Reshaping a Minibinder for a MerR-Type Target

A lone tryptophan sits beside histidines and an arginine in the binding site of this target, an HTH merR-type domain-containing protein from Actinomycetes. The binder is a helical miniprotein of 68 residues. All structures and changes in binding described here are computed, not measured.

Target sequence: MKIGDAAATLGIAAHVLRHWESLGLLVPARSSSGHRNYDDQTLDHARMIRTLQRAGLSLDQIRRIARGDHDDKTALIDGKRAEIHDRVELLRAADRFLAHIVTCRHAVLADCPDCAHFLTHQYRPDRTVVAGAEAAMQQ

Starting binder: SERLERLKEEYQDRIEDIKEDILENHPLADESRVKNLAKDHREAIEFAEDEEELKDMKDDEEELKELV

The two are predicted to dock like this:
């Protein structure tokens, strides 16, 4: 199919597909008239690129995975998985904290012992989550 | 055309503004994912061939905003 039809089928804009071609991530065949021809294999490859991108990989990292070096691929994937695991734990802690806020009856959240416990034990001692909670309370 | 190139720059600037807003106002956002996606969208805009294709840029902006 032509690039415009491929874009509609994939839900990926044609200018994005052309960008991926320019990076060597997609190599669609050319028809005898010189048009791009997106076959089923090329569509599946584009879906894979979008999936990896949605998992948080940069296009440069996706190119390195596609090059087939097993050690580079393993290091990139393991590093991304570690980042994802850390973020899942952070988001779970935030979810538990918000669930507690729904049940908390204190006028000032900082005066609630359970809220104070969440601030000291569920979040890392960096300032990222505490700063966000403090800003929200001052609005 | 000159109009097309000006529109590309306008959309690239909007993507940059959305990225900066996310990084400033959403401390739990995945910073590397936001930066990578914004870069990818800004670069892809250069490959738009006409103004009709730039109408799809609202989808790119929404994808970036969904990271928060």
């Amino acid at each position: 199919m032509k690039i415009g039809d491929a874009a509609a089928t994939l839900g990926i804009a044609a200018h994005v597909l052309r960008h991926w071609e320019s990076l060597g991530l997609l190599v669609p065949a050319r028809s005898s008239s010189g048009h791009r021809n997106y076959d089923d294999q090329t569509l599946d490859h584009a879906r894979m690129i979008r999936t990896l991108q949605r998992a948080g990989l940069s296009l440069d990292q996706i190119r390195r995975i596609a090059r087939g070096d097993h050690d580079d691929k393993t290091a990139l994937i393991d590093g991304k998985r570690a980042e994802i695991h850390d973020r899942v734990e952070l988001l779970r802690a935030a979810d538990r904290f918000l669930a507690h806020i729904v049940t908390c009856r204190h006028a000032v959240l900082a005066d609630c012992p359970d809220c104070a416990h969440f601030l000291t034990h569920q979040y890392r001692p960096d300032r990222t989550v505490v700063a966000g909670a403090e800003a929200a309370m001052q609005q | 055309s000159e109009r097309l190139e000006r529109l590309k720059e306008e959309y690239q600037d909007r993507i940059e503004d959305i990225k900066e807003d996310i990084l400033e106002n959403h401390p739990l956002a995945d910073e590397s994912r936001v930066k990578n996606l914004a870069k990818d969208h800004r670069e892809a805009i250069e490959f738009a061939e006409d103004e009709e294709e730039l109408k799809d840029m609202k989808d790119d902006e929404e994808e970036l905003k969904e990271l928060v």

Each trial makes substitutions in the working design, the best binder so far. Substituted residues always belong to the binder, and the partners they touch belong to the target.

Problem: D40 hydrogen-bonds to target Q53 and rests against L59, while the binder's loop residue A48 grazes H15 and R18. Is the variant with D40S and A48I predicted to be a stronger binder than the starting design, or a weaker one?

Solution: A much weaker one. No reliable bound arrangement emerges, so contacts cannot show which substitution is responsible. Both are dropped.

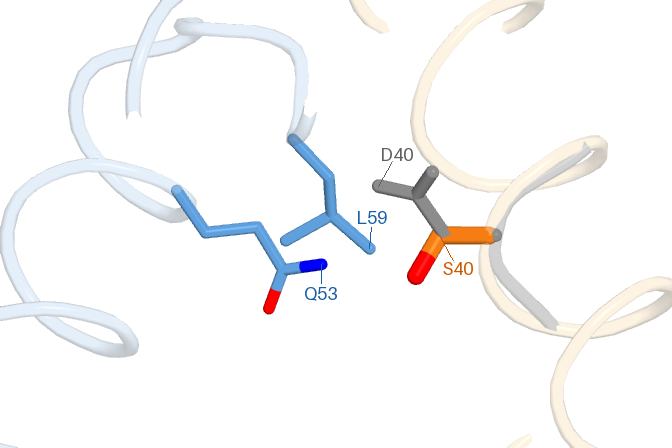
D40S near target Q53 and L59, with the old side chain gray, the new one orange and target residues blue. In every panel, a dashed line is a polar contact in that particular model; the text goes by what most predictions agree on, which may be fewer bonds.

Problem: L28, in a loop, touches target L90 and hydrogen-bonds through its backbone to R87. Binder R33, in helix 2, bonds to the backbone of R54. True or false: L28S with R33T changes predicted binding very little.

Solution: False; predicted binding improves, and both are kept. S28 retains the backbone bond, and T33 lies against target R54 and G56. Binder D40 also gains hydrogen bonds to H19 and W20 and a salt bridge to R50. Removing a positive charge beside target R54 may help, though neither substitution is isolated here.

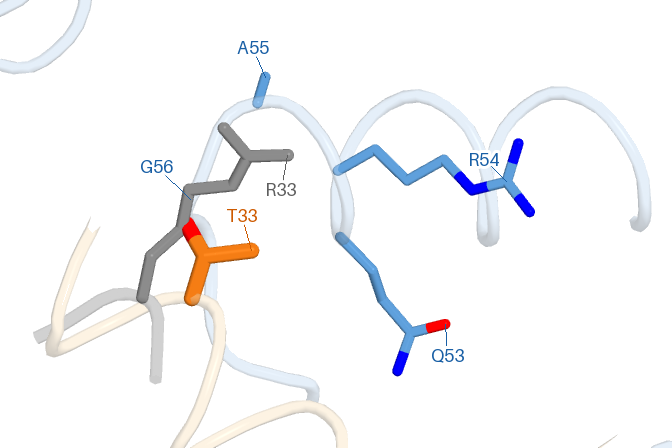
R33T beside target Q53, R54, A55 and G56.

Problem: F47, in helix 2, nestles against target H15, R18, H19 and S22, and its backbone bonds to R18. Binder E66, in helix 3, forms a salt bridge with R54. How is the variant with F47L and E66R predicted to bind compared with the working design?

Solution: Far more weakly, with no dependable placement on the target. Leucine may cover the histidines less well than a flat aromatic ring, and the new arginine may repel target R54. Either could explain the loss.

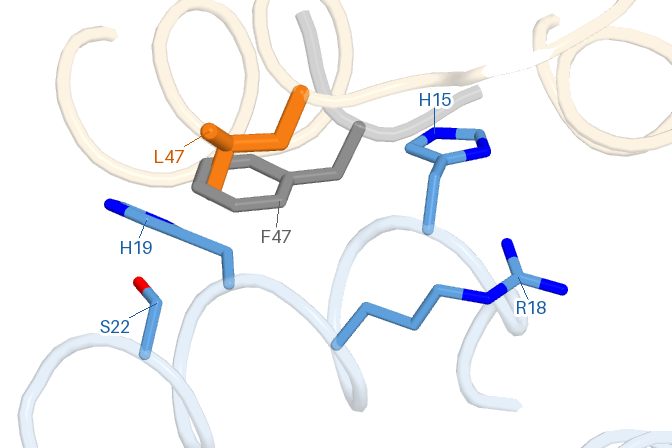
F47L among target H15, R18, H19 and S22.

Problem: T33 touches target R54 and G56, and binder E53, in helix 3, pairs with the charge of R18. How would T33I with E53D change the interaction?

Solution: It is predicted to weaken. Both new residues keep the old partners, but binder F47 loses contact with H15. The shorter acid might shift the binder as it reaches for target R18, although the isoleucine could also be at fault.

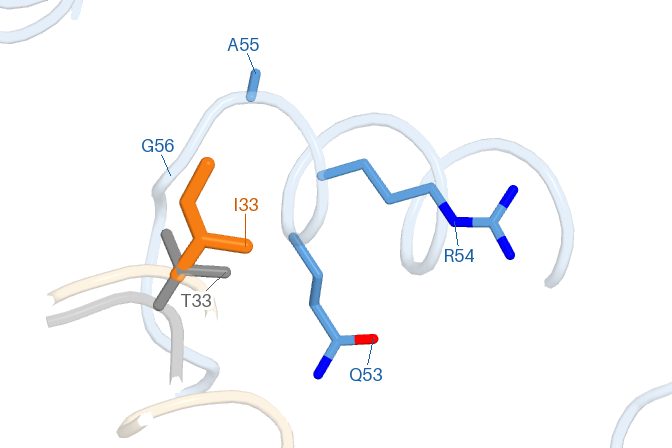
T33I beside target Q53, R54, A55 and G56.

Problem: D40, in helix 2, now bonds to target H19, W20 and Q53, pairs with R50 and touches L59. The binder's loop residue E49 lies against R18 in a salt bridge. Would you expect D40P with E49Q to loosen the binder's hold?

Solution: Yes, the modelled hold loosens greatly, leaving no credible complex. Proline probably disturbs the helix, and neutral glutamine cannot form a salt bridge.

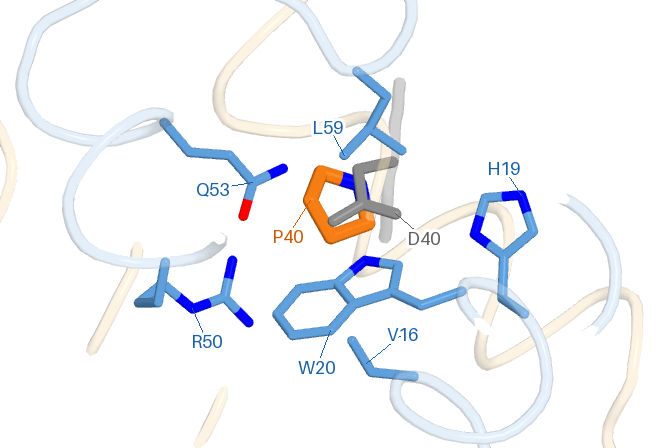
D40P with target H19, W20, R50, Q53 and L59.

Problem: E49 and E53 both form salt bridges with target R18. Is it true that E49K with E53N would leave binding unaffected?

Solution: No, predicted binding drops sharply, and the binder's position becomes uncertain. The likely cause is that target R18 loses both acidic partners and faces a positive lysine instead.

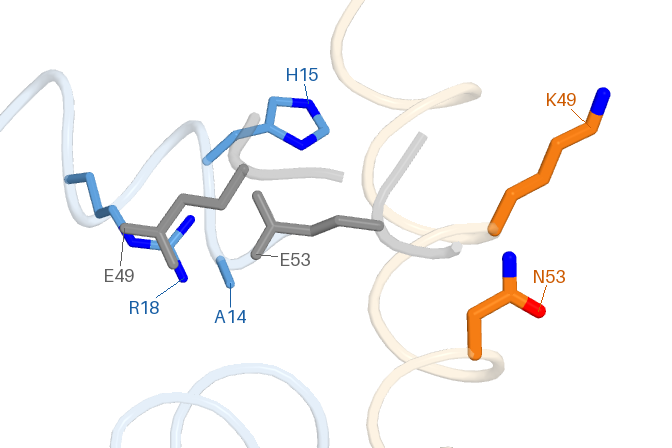
E49K and E53N near target A14, H15 and R18.

Problem: D40S alone shortens the side chain that reaches target H19, W20, R50, Q53 and L59. Which better describes the predicted result: a stronger binder than the working design, or a weaker one?

Solution: A weaker one. Serine keeps only target Q53 and L59, and binder T33 slips off R54. In this version of the binder, aspartate's wider polar network appears useful.

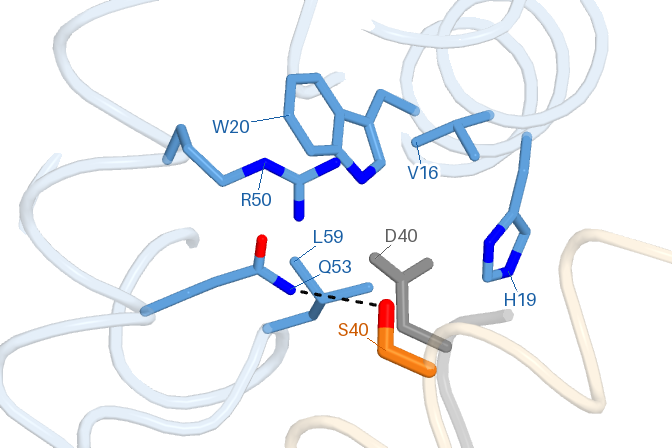
D40S with target V16, H19, W20, R50, Q53 and L59.

Problem: D40T alters that same network, and E49Q changes a salt-bridge partner of target R18. True or false: together they change predicted binding very little.

Solution: False; computed binding deteriorates severely, with no trustworthy docking. Both acidic charges vanish, and branched threonine is a poor helix former. E49Q also appeared in the proline variant, which casts suspicion on it without isolating it.

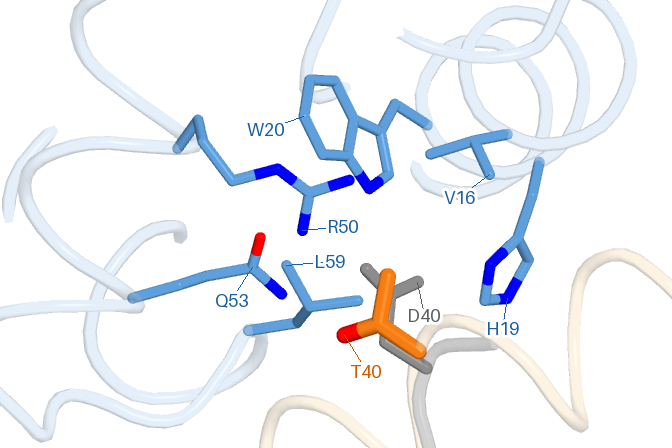
D40T with target H19, W20, R50, Q53 and L59.

Problem: A48 now rests against target H15. How is the A48I variant predicted to bind compared with the working design?

Solution: More tightly, so A48I is carried forward. Isoleucine still touches target H15, while binder T33 loses R54 and binder D40 loses its bridge to R50. These contacts do not explain the gain, but the larger nonpolar side chain may cover the histidine better.

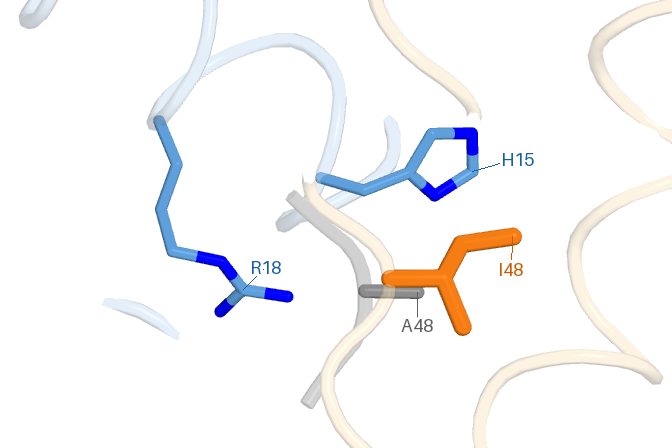
A48I next to target H15 and R18.

Problem: D40 bonds to target H19, W20 and Q53 and touches L59. One helical turn away, binder A44 fits against H15, V16 and H19. How would D40S with A44V change the interaction?

Solution: It would weaken greatly in the prediction, which finds no convincing fit. Valine may be too bulky where the helices meet so closely, though the serine may share the blame.

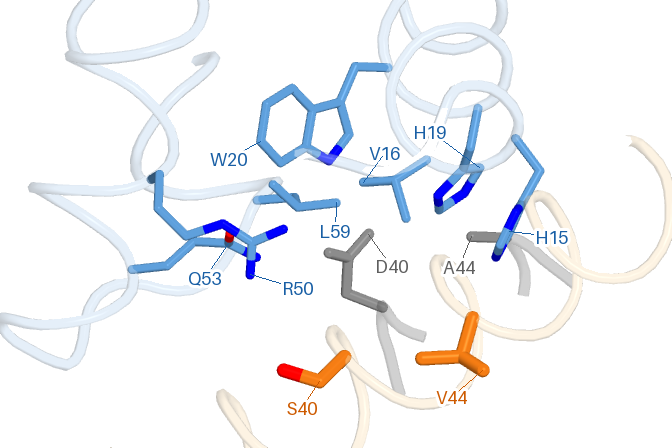
A44V and D40S facing target H15, V16, H19, W20 and Q53.

Problem: S28 now only brushes target R87. Would you expect S28L, which restores the starting residue, to loosen the hold?

Solution: No, the predicted hold is about the same, and S28 stays. Leucine bonds through its backbone to target R87 and touches L91. Meanwhile binder D40 loses its bonds to H19 and W20, and binder A44 loses H15. This indifference hints that R33T drove the earlier paired gain.

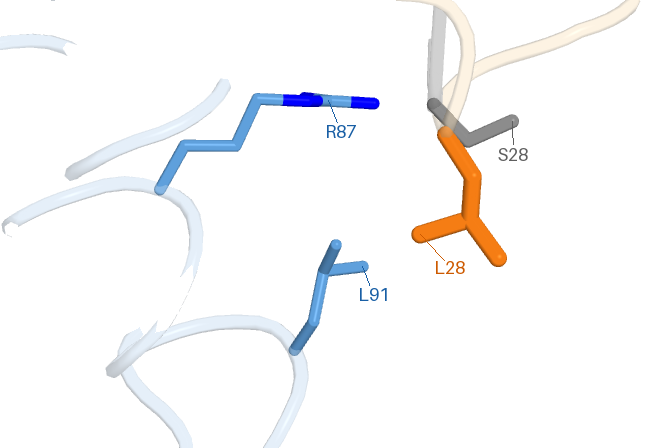
S28L near target R87 and L91.

Problem: D56, in helix 3, makes glancing contact with target A13 and H15. Is it true that D56N would leave binding unaffected?

Solution: Yes, predicted binding is essentially unaffected, and D56 stays. Asparagine skims the same residues, so the charge probably contributes little here.

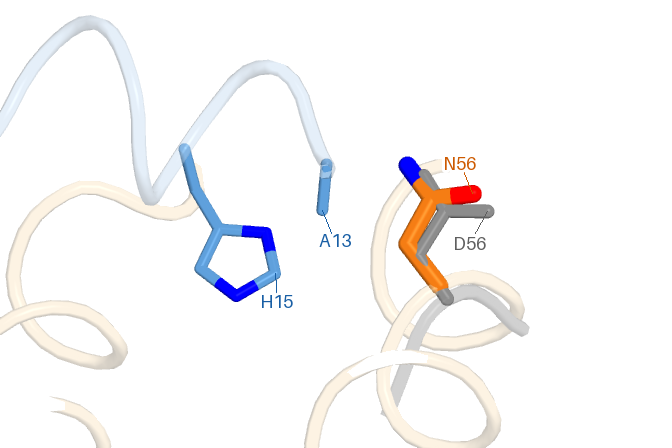
D56N near target A13 and H15.

Problem: E49 lies along target R18 and pairs with its charge. Which better describes the modelled E49R variant: a stronger binder than the working design, or a weaker one?

Solution: A far weaker one, with no well-defined bound position. This single substitution shows that position 49 matters in its own right, most likely because attraction to target R18 turns into repulsion.

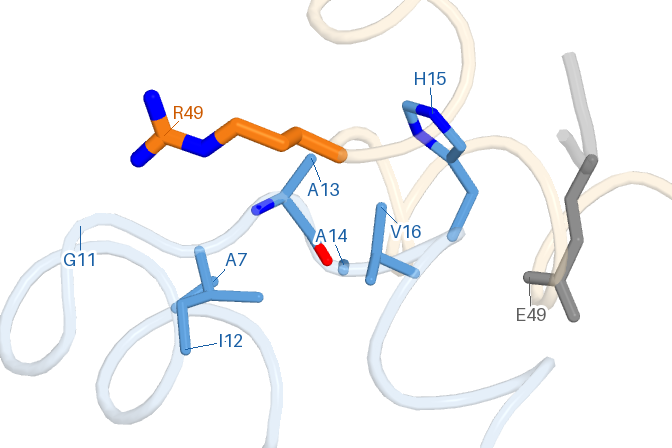
E49R with target residues including A13, A14, H15 and V16.

Problem: S28 grazes target R87, while binder D40 contacts H19, W20, Q53 and L59. True or false: S28Q with D40Q changes predicted binding very little.

Solution: False; predicted binding deteriorates. Q28 makes a backbone bond to target R87. Q40 keeps target W20, Q53 and L59 but loses H19, and binder L37 and E63 lose contact with Q53 and R50, respectively. The longer side chain at 40 may nudge the surfaces apart, though its effect is not isolated.

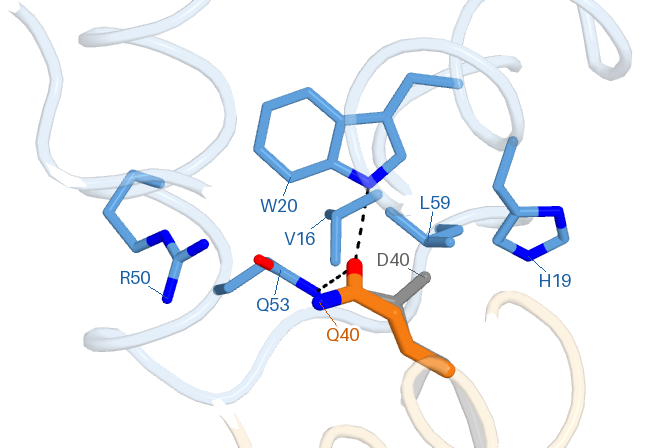
D40Q with target H19, W20, R50, Q53 and L59.

Problem: D40 bonds to target H19, W20 and Q53, and binder F47 covers H15, R18, H19 and S22. How is the variant with D40E and F47D predicted to bind compared with the working design?

Solution: Much more weakly, and it cannot be placed with any certainty. A small acid is probably a poor substitute for the aromatic ring, and glutamate may be too long at position 40.

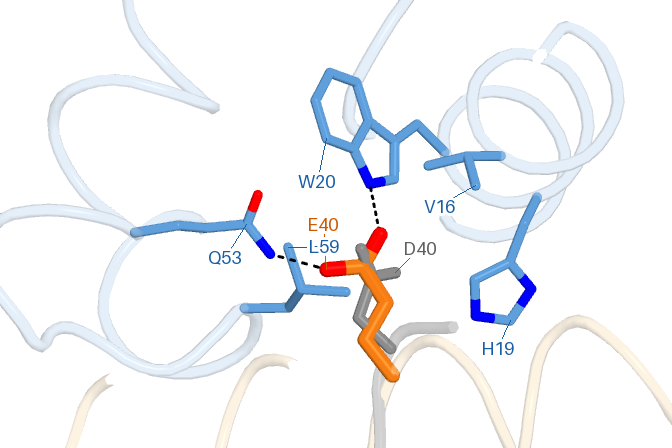
D40E with target V16, H19, W20, Q53 and L59.

Problem: D40 contacts target H19, W20, Q53 and L59, and binder D60, in helix 3, hydrogen-bonds to H15. How would D40S with D60S change the interaction?

Solution: It is predicted to strengthen, and both are kept. S40 holds target Q53 and L59, while S60 has no lasting partner. Binder D56 settles against A13, but binder A44 loses H15 and binder E63 loses R50. The contacts offer no clear explanation. Since D40S alone was unfavorable in an earlier working design, its effect may depend on context. Perhaps D60S spares the cost of partly burying a charge.

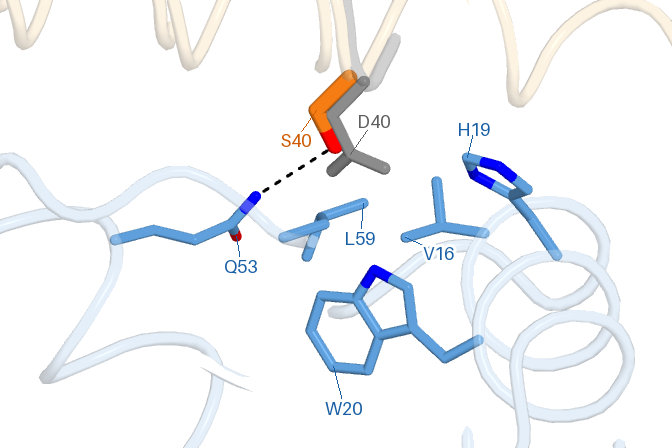
D40S with target V16, H19, W20, Q53 and L59.

The best design overall carries L28S, R33T, D40S, A48I and D60S. It is predicted to bind far better than the start, and its interface is modelled with confidence.

Final binder: SERLERLKEEYQDRIEDIKEDILENHPSADESTVKNLAKSHREAIEFIEDEEELKDMKDSEEELKELV

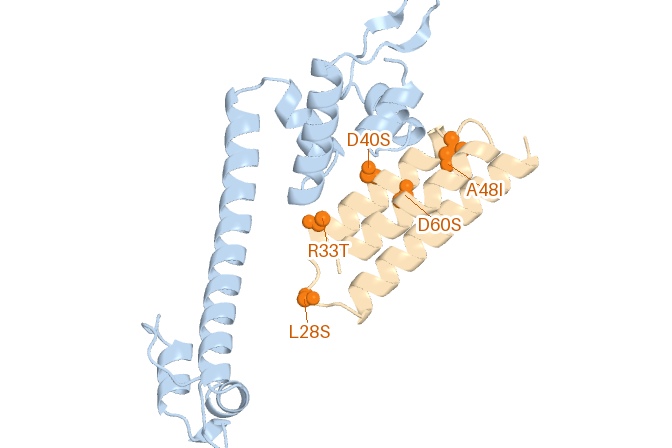
The final complex, with the target pale blue, the binder pale orange and side chains that differ from the start as orange spheres.

What does this target want from a binder? The predictions favor nonpolar cover for the helix bearing target H15, V16 and H19, supplied by binder F47, I48 and a small A44. They also favor acids facing the target's arginines: binder E49 and E53 meet R18, and binder E63 and E66 meet R54. Single substitutions support I48 and E49, while the case for the others rests on paired changes or contacts alone.

Along binder helix 2, the predictions favor compact polar residues: T33 against target G56, N36 along target G56 to S58, and aspartate or serine at 40 bonding to target Q53, with serine favored only alongside S60. Binder positions 28 and 56 tolerate some change. The clearest thing to avoid is a positive charge at 49. Less certainly, the predictions also disfavor losing the ring at 47, enlarging 44, reversing the charge at 66, and putting proline or a longer side chain at 40.